Target, the PTHB1 N-terminal domain-containing protein from Strongyloidea: MPEHAYNMCTVPSPTTLQILVQSVGCVLTLYQGDQCVFSRSPLPALHPGPLSYCYPSSSLVTSNGGRLHSVKFSLLAGLGNTGKRVTFDWTFHLGDTCIDMAMEDTPPIQPSIICLCRYTVYCLTTGGTVRWQIRLEQVGTALMVYNVGSEYINLQNIYK

Starting binder: MSEEEELLEEVKEFYEKVKGMSKRERHRELQRFFQKMFRRYKEKGDWEMLELFIRLFIELVKALN

Computed backbone of the complex, before any changes:
Amino acid sequence: MPEHAYNMCTVPSPTTLQILVQSVGCVLTLYQGDQCVFSRSPLPALHPGPLSYCYPSSSLVTSNGGRLHSVKFSLLAGLGNTGKRVTFDWTFHLGDTCIDMAMEDTPPIQPSIICLCRYTVYCLTTGGTVRWQIRLEQVGTALMVYNVGSEYINLQNIYK
Amino acid sequence: MSEEEELLEEVKEFYEKVKGMSKRERHRELQRFFQKMFRRYKEKGDWEMLELFIRLFIELVKALN
């Protein structure tokens, strides 16, 4: 495995599921199987960070420098020869390093972005506002989101 | 049982779990499964297993269509 890949997430397409790869140099490459669909550096990030695709908004949620940014995925795919940086839908200031991220959008639960930081878990709306936050007793290492019935999301740190 | 054999069994179990789901439900489960396995092997620094998993994941997606 080349050390070029820092993060990966899946991205839906009309017929299948694609894989988005973030390199250590913050290059985003979208793959269909093993074919490169695009490879670009559309974000002004200096360091890679957790990212995930938000199905309800068709947006990529990225982390950089203690902030979360949301951007429409079509803008990332359509940048071509514009030379312009993308416009974010929103920015949320975490105040901490983002370690992991997951999306929860299983009905009837309202769609949510779950972000694990060193000392806090945030749950955001798809519009970047806080639903709730929880302080961790131990430094977080991984995030897994369960749908336990219809009433709440249970969080577990996956200890390695 | 080898780690590779355990991975293959886990992928087979996942396939059986999701093959009867709607397309949208399957895509959600696939995203969760991918993220879980990616985290597992990245945390271990086991890039050989990560590469194997990605190859199996591509075949899994093809099989579910």

All structures and outcomes here are computed predictions, not experimental measurements.

## Round 1: position 35

Problem: With leucine in place of the binder's Gln35, where is the variant predicted to land relative to the starting design?

Solution: Far below it. Gln35, on helix 2, hydrogen-bonds to the backbone of target Met101, whereas the variant has no reliable docked position. Leucine's side chain cannot form that bond and may sit poorly beside polar backbone atoms. The starting design remains the current lead.

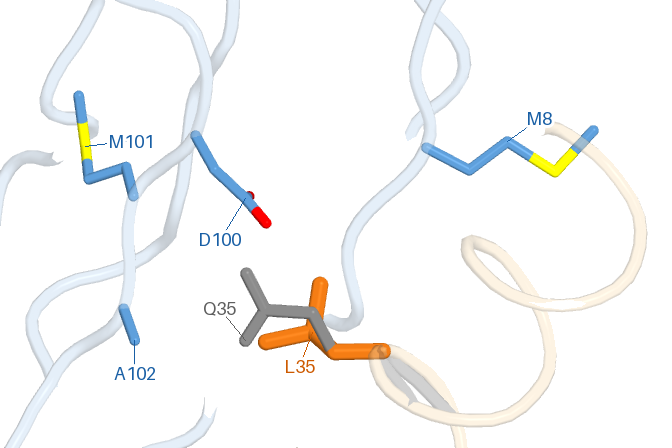
Leucine (orange) in place of Gln35 (gray), laid onto the earlier pose, with target Met8, Asp100, Met101 and Ala102 (blue). Each close-up shows one of several predicted models, with close polar atoms joined by dashes; the text follows the consensus of the predictions, so the two can differ.

## Round 2: position 43

Problem: True or false: isoleucine in place of the binder's Glu43 strengthens predicted binding.

Solution: True, predicted binding improves. On helix 2, Glu43 only grazes target Lys160, and isoleucine instead brushes target Ala142 and Tyr159. The binder's neighboring Lys42 also gains a hydrogen bond to target Asn7, so the benefit may be partly indirect. This variant becomes the current lead.

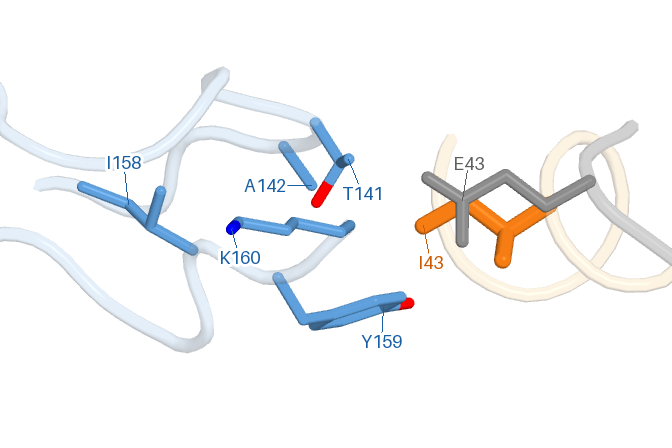
Isoleucine in place of Glu43, with target Ala142, Tyr159 and Lys160.

## Round 3: position 38

Problem: What does methionine in place of the binder's Phe38 do to predicted affinity?

Solution: It reduces it. From helix 2, Phe38 rests against target Asn7 and Met8, while methionine reaches only Met8. A broad, flat ring probably covers this stretch of strand better than a thin, flexible chain. Phe38 stays.

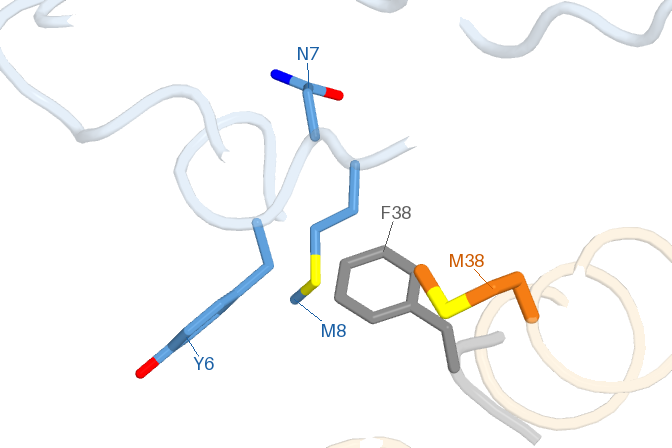
Methionine in place of Phe38, with target Tyr6, Asn7 and Met8.

## Round 4: positions 23 and 31

Problem: Will aspartate in place of the binder's Lys23, together with isoleucine in place of its Gln31, let it engage the target more strongly?

Solution: No, far less strongly, by prediction. On helix 2, Lys23 hydrogen-bonds to the backbone of target Pro14, and Gln31 lightly touches target Thr10, Ser52, Tyr53 and Tyr55. The variant cannot be placed on the target with confidence. Both edits remove a hydrogen-bond donor, but their effects cannot be separated. Neither is kept.

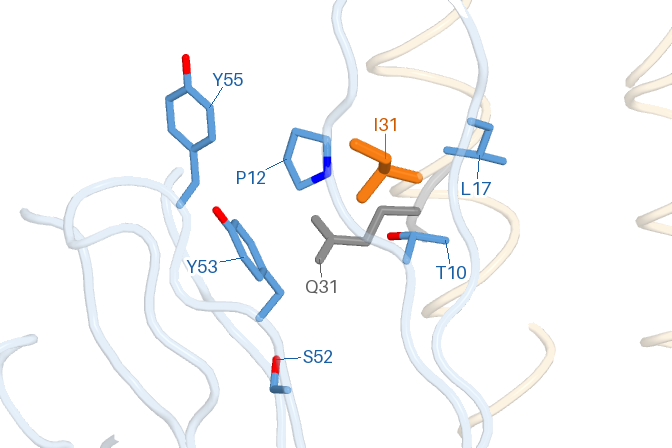
Isoleucine in place of Gln31, with target Thr10, Ser52, Tyr53 and Tyr55.

## Round 5: position 32

Problem: With glycine in place of the binder's Arg32, where is the variant predicted to land relative to the current lead?

Solution: On par. Arg32, on helix 2, forms a salt bridge with target Glu104 and a hydrogen bond with target Thr106; glycine makes no lasting contact. Those links apparently add little, perhaps because water competes for the same groups. Arg32 stays.

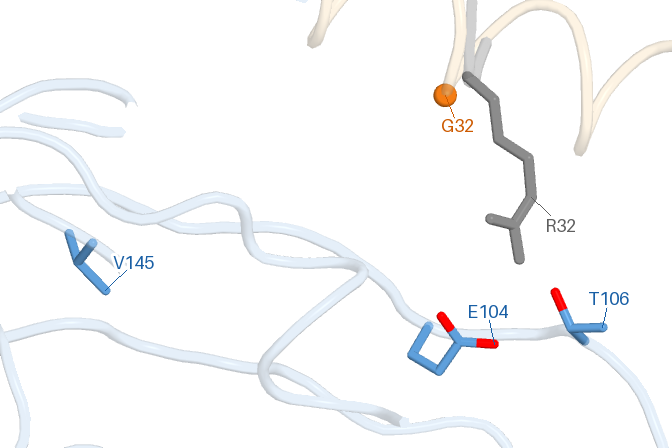
Glycine in place of Arg32, with target Glu104 and Thr106.

## Round 6: position 32

Problem: True or false: tyrosine in place of the binder's Arg32 strengthens predicted binding.

Solution: False; predicted binding is essentially unchanged. Tyrosine trades the salt bridge for a hydrogen bond to target Glu104 and still bonds to target Thr106. Since glycine does as well without either partner, this position seems to contribute little. The current lead stands.

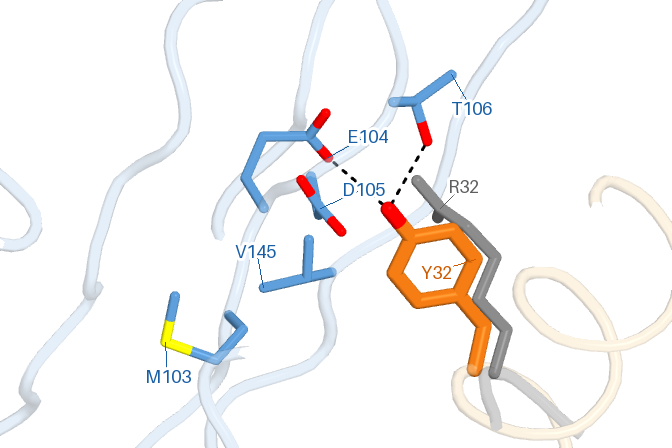
Tyrosine in place of Arg32, with target Glu104 and Thr106.

## Round 7: position 43

Problem: What does threonine in place of the binder's Ile43 do to predicted affinity?

Solution: It leaves it about the same. The light touch on target Ala142 and Tyr159 disappears at no evident cost. The gain in round 2 may therefore owe more to removing glutamate than to adding a hydrophobic contact. Ile43 stays.

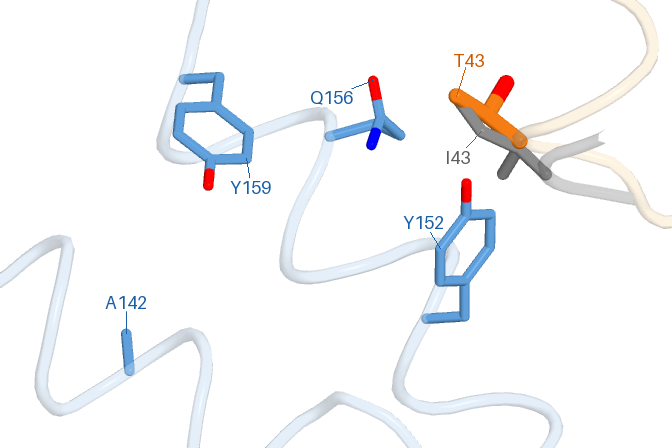
Threonine in place of Ile43, with target Ala142 and Tyr159.

## Round 8: position 35

Problem: Will tryptophan in place of the binder's Gln35 let it engage the target more strongly?

Solution: No, it is predicted to engage far less strongly. As with leucine, no dependable pose emerges. Gln35 has no persistent target contact in the current lead, so a lost bond does not explain this. The site may simply accommodate branched or bulky hydrophobic side chains poorly. Gln35 stays.

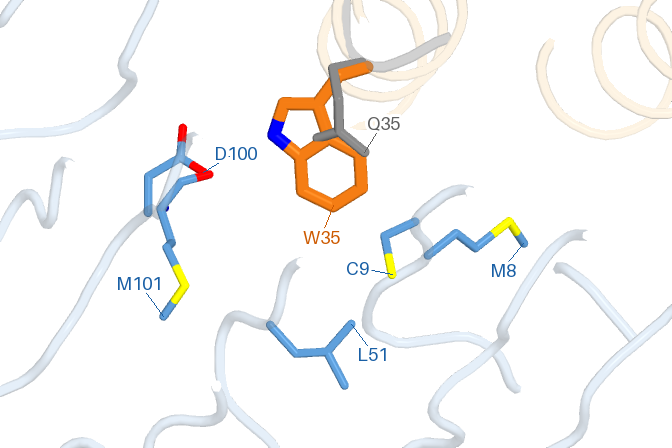
Tryptophan in place of Gln35, laid onto the earlier pose, with target Met8, Asp100 and Met101.

## Round 9: position 31

Problem: With threonine in place of the binder's Gln31, where is the variant predicted to land relative to the current lead?

Solution: Far above it. Glutamine's loose contacts give way to a hydrogen bond with Thr10 on a target strand. The binder's Arg28 also settles against target Pro107, while its Lys23 loses the bond to target Pro14. A short side chain with a hydroxyl seems well matched to this spot. Isoleucine branches similarly but lacks that hydroxyl, though round 4's second edit clouds the comparison. The Thr31 variant becomes the current lead.

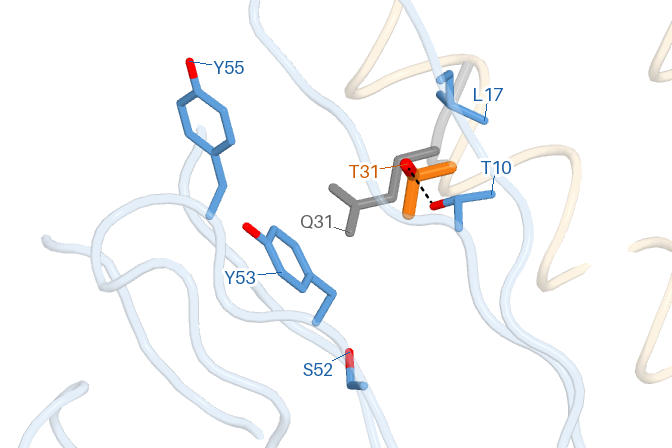
Threonine in place of Gln31, with target Thr10, Ser52, Tyr53 and Tyr55.

## Round 10: positions 34 and 51

Problem: True or false: glycine in place of the binder's Phe34, together with aspartate in place of its Glu51, strengthens predicted binding.

Solution: True, predicted binding improves. Phe34, on helix 2, lies against target Met8, Cys9, Thr10 and Ile19, whereas glycine only skims Met8. On helix 3, Glu51 has no stable partner, but Asp51 nestles against target His4 and hydrogen-bonds to it.

The pose also shifts. The binder's Phe38 and Lys42 gain packing against target Tyr6, and its Lys23 bonds to the backbone of target Thr15. Meanwhile, its Arg24 loses target Tyr55 and Asp105, and its Arg28 loses target Thr106. Removing the ring may let the binder reseat, or the His4 bond may draw it over, so neither edit earns the credit alone. Both enter the current lead.

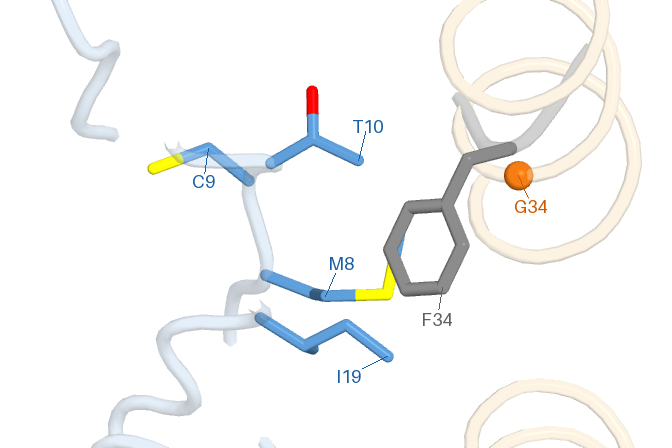
Glycine in place of Phe34, with target Met8, Cys9, Thr10 and Ile19.

## Round 11: position 47

Problem: What does phenylalanine in place of the binder's Trp47 do to predicted affinity?

Solution: Very little. From helix 3, either side chain leans on target His4 and Tyr6, which suggests that a single aromatic ring is enough here. Trp47 stays.

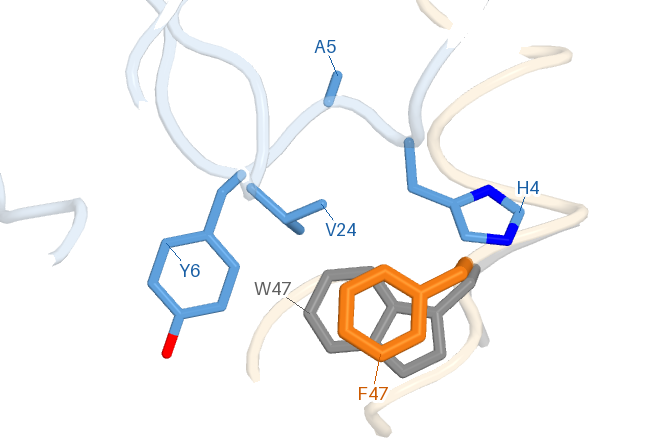
Phenylalanine in place of Trp47, with target His4 and Tyr6.

## Round 12: position 27

Problem: Will aspartate in place of the binder's His27 let it engage the target more strongly?

Solution: No, about as strongly in the prediction. His27, on helix 2, contacts target Thr16 and Leu17; aspartate keeps only Leu17. The binder's Lys62 loses its contact with target Gly33, and its Asn65 loses a bond to target Leu17's backbone. Its Lys23, however, gains contacts along target Ser13, Pro14 and Thr15, which may compensate. His27 stays.

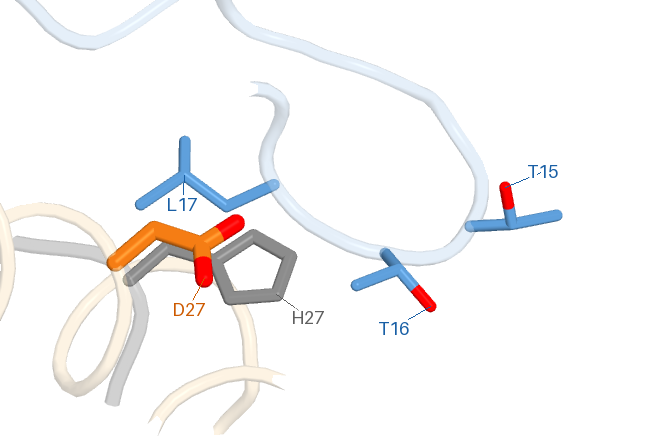
Aspartate in place of His27, with target Thr15, Thr16 and Leu17.

## Round 13: position 32

Problem: With lysine in place of the binder's Arg32, where is the variant predicted to land relative to the current lead?

Solution: Level with it. Arg32 no longer holds any consistent target contact, and lysine finds none either, in keeping with this position's earlier tolerance. The edit is not kept.

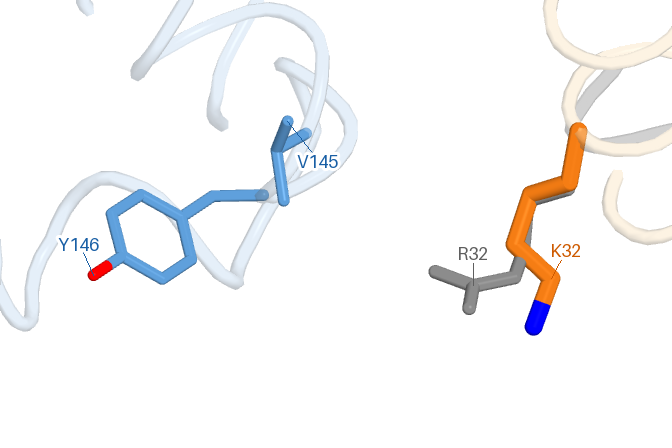
Lysine in place of Arg32, with target Val145 and Tyr146.

## Round 14: position 58

Problem: True or false: lysine in place of the binder's Ile58 strengthens predicted binding.

Solution: False; predicted binding gets much weaker. Ile58, on helix 3, fits against target Ile19, Tyr31 and Asp34. Lysine keeps the first two but loses Asp34, despite their opposite charges. The binder's Lys62 lets go of target Gly33 and Asp34, and its Asn65 loses the bond to target Leu17, although its Arg32 gains one to target Thr106. A charge on this largely hydrophobic patch probably unsettles the end of the helix. Ile58 stays.

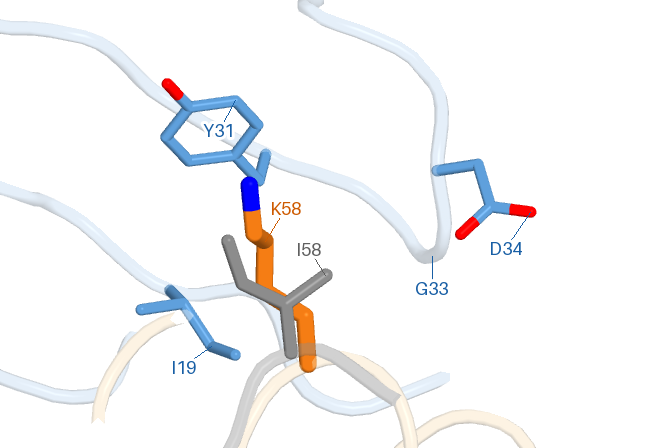
Lysine in place of Ile58, with target Ile19, Tyr31, Gly33 and Asp34.

## Round 15: position 42

Problem: What does glutamate in place of the binder's Lys42 do to predicted affinity?

Solution: It reduces it sharply. Lys42, on helix 2, lies along target Tyr6 and hydrogen-bonds to both Tyr6's backbone and target Asn7. Glutamate merely brushes Tyr6, probably because it is shorter and cannot donate those bonds. The binder's Arg39 picks up a bond to Asn7 but loses one to the backbone of target Met101. Lys42 stays.

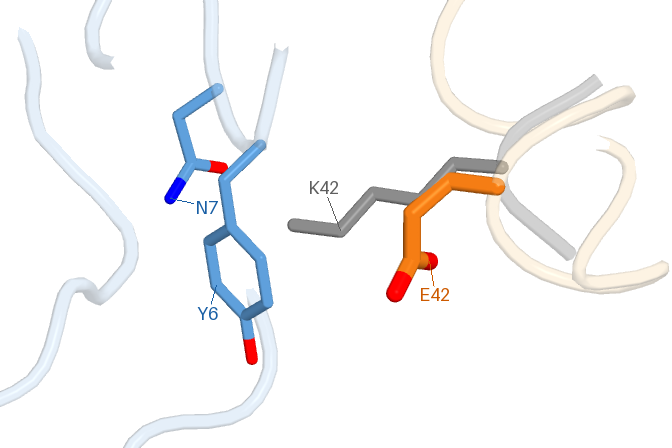
Glutamate in place of Lys42, with target Tyr6 and Asn7.

## Round 16: position 23

Problem: Will arginine in place of the binder's Lys23 let it engage the target more strongly?

Solution: No, predicted binding is about as strong. Lysine hydrogen-bonds to the backbone of Thr15 in a target loop, while arginine simply rests against that residue. The bond itself appears dispensable. Lys23 stays.

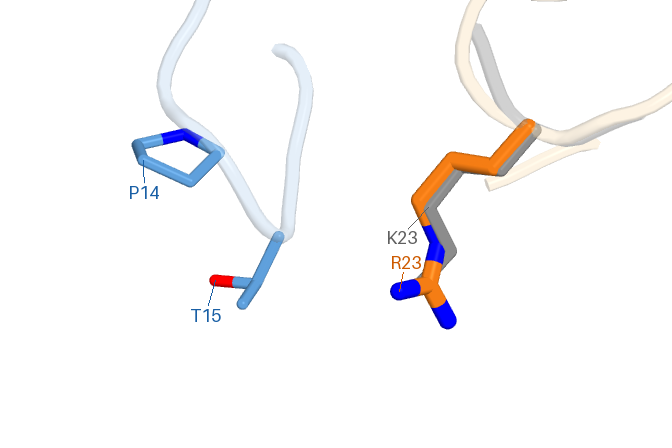
Arginine in place of Lys23, with target Pro14 and Thr15.

## What this target wants

The best design overall comes from round 10 and carries Thr31, Gly34, Ile43 and Asp51. It is predicted to bind far better than the starting design, with a confidently modelled interface.

Final binder: MSEEEELLEEVKEFYEKVKGMSKRERHRELTRFGQKMFRRYKIKGDWEMLDLFIRLFIELVKALN

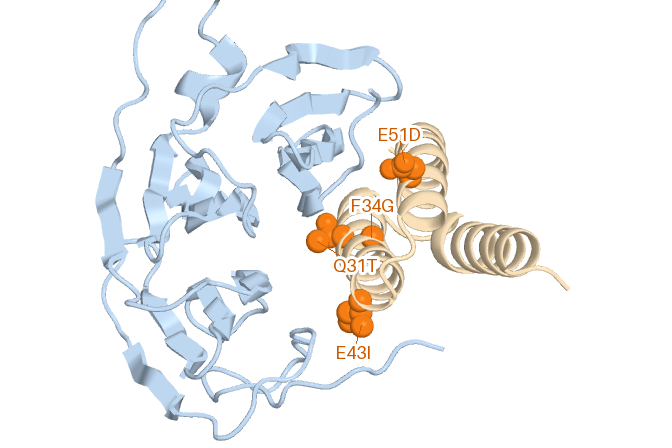
The final complex, with the target pale blue, the binder pale orange and the side chains that differ from the start as orange spheres.

On binder helix 2, the predictions favor a small hydroxyl side chain at 31 for target Thr10, an aromatic ring at 38 over target Ala5 through Met8, and a long, positive hydrogen-bond donor at 42 for target Tyr6 and Asn7. On helix 3, they favor a hydrophobic side chain at 58 against target Ile19 and Tyr31, and accept either ring tried at 47. Gly34 and Asp51 are supported only as a pair.

Other modelled contacts go untested. The binder's Arg39 and Lys62 form salt bridges with target Asp100 and Asp34, respectively, and its Leu30, Ile54, Phe57 and Val61 cover the target's hydrophobic Met8, Leu17, Ile19 and Val21.

Binder position 32 tolerates varied chemistry, and positions 23 and 27 each accept the lone edit tried. The predictions favor avoiding leucine or tryptophan at 35, methionine at 38, glutamate at 42 or 43, lysine at 58, and the combination of Asp23 with Ile31.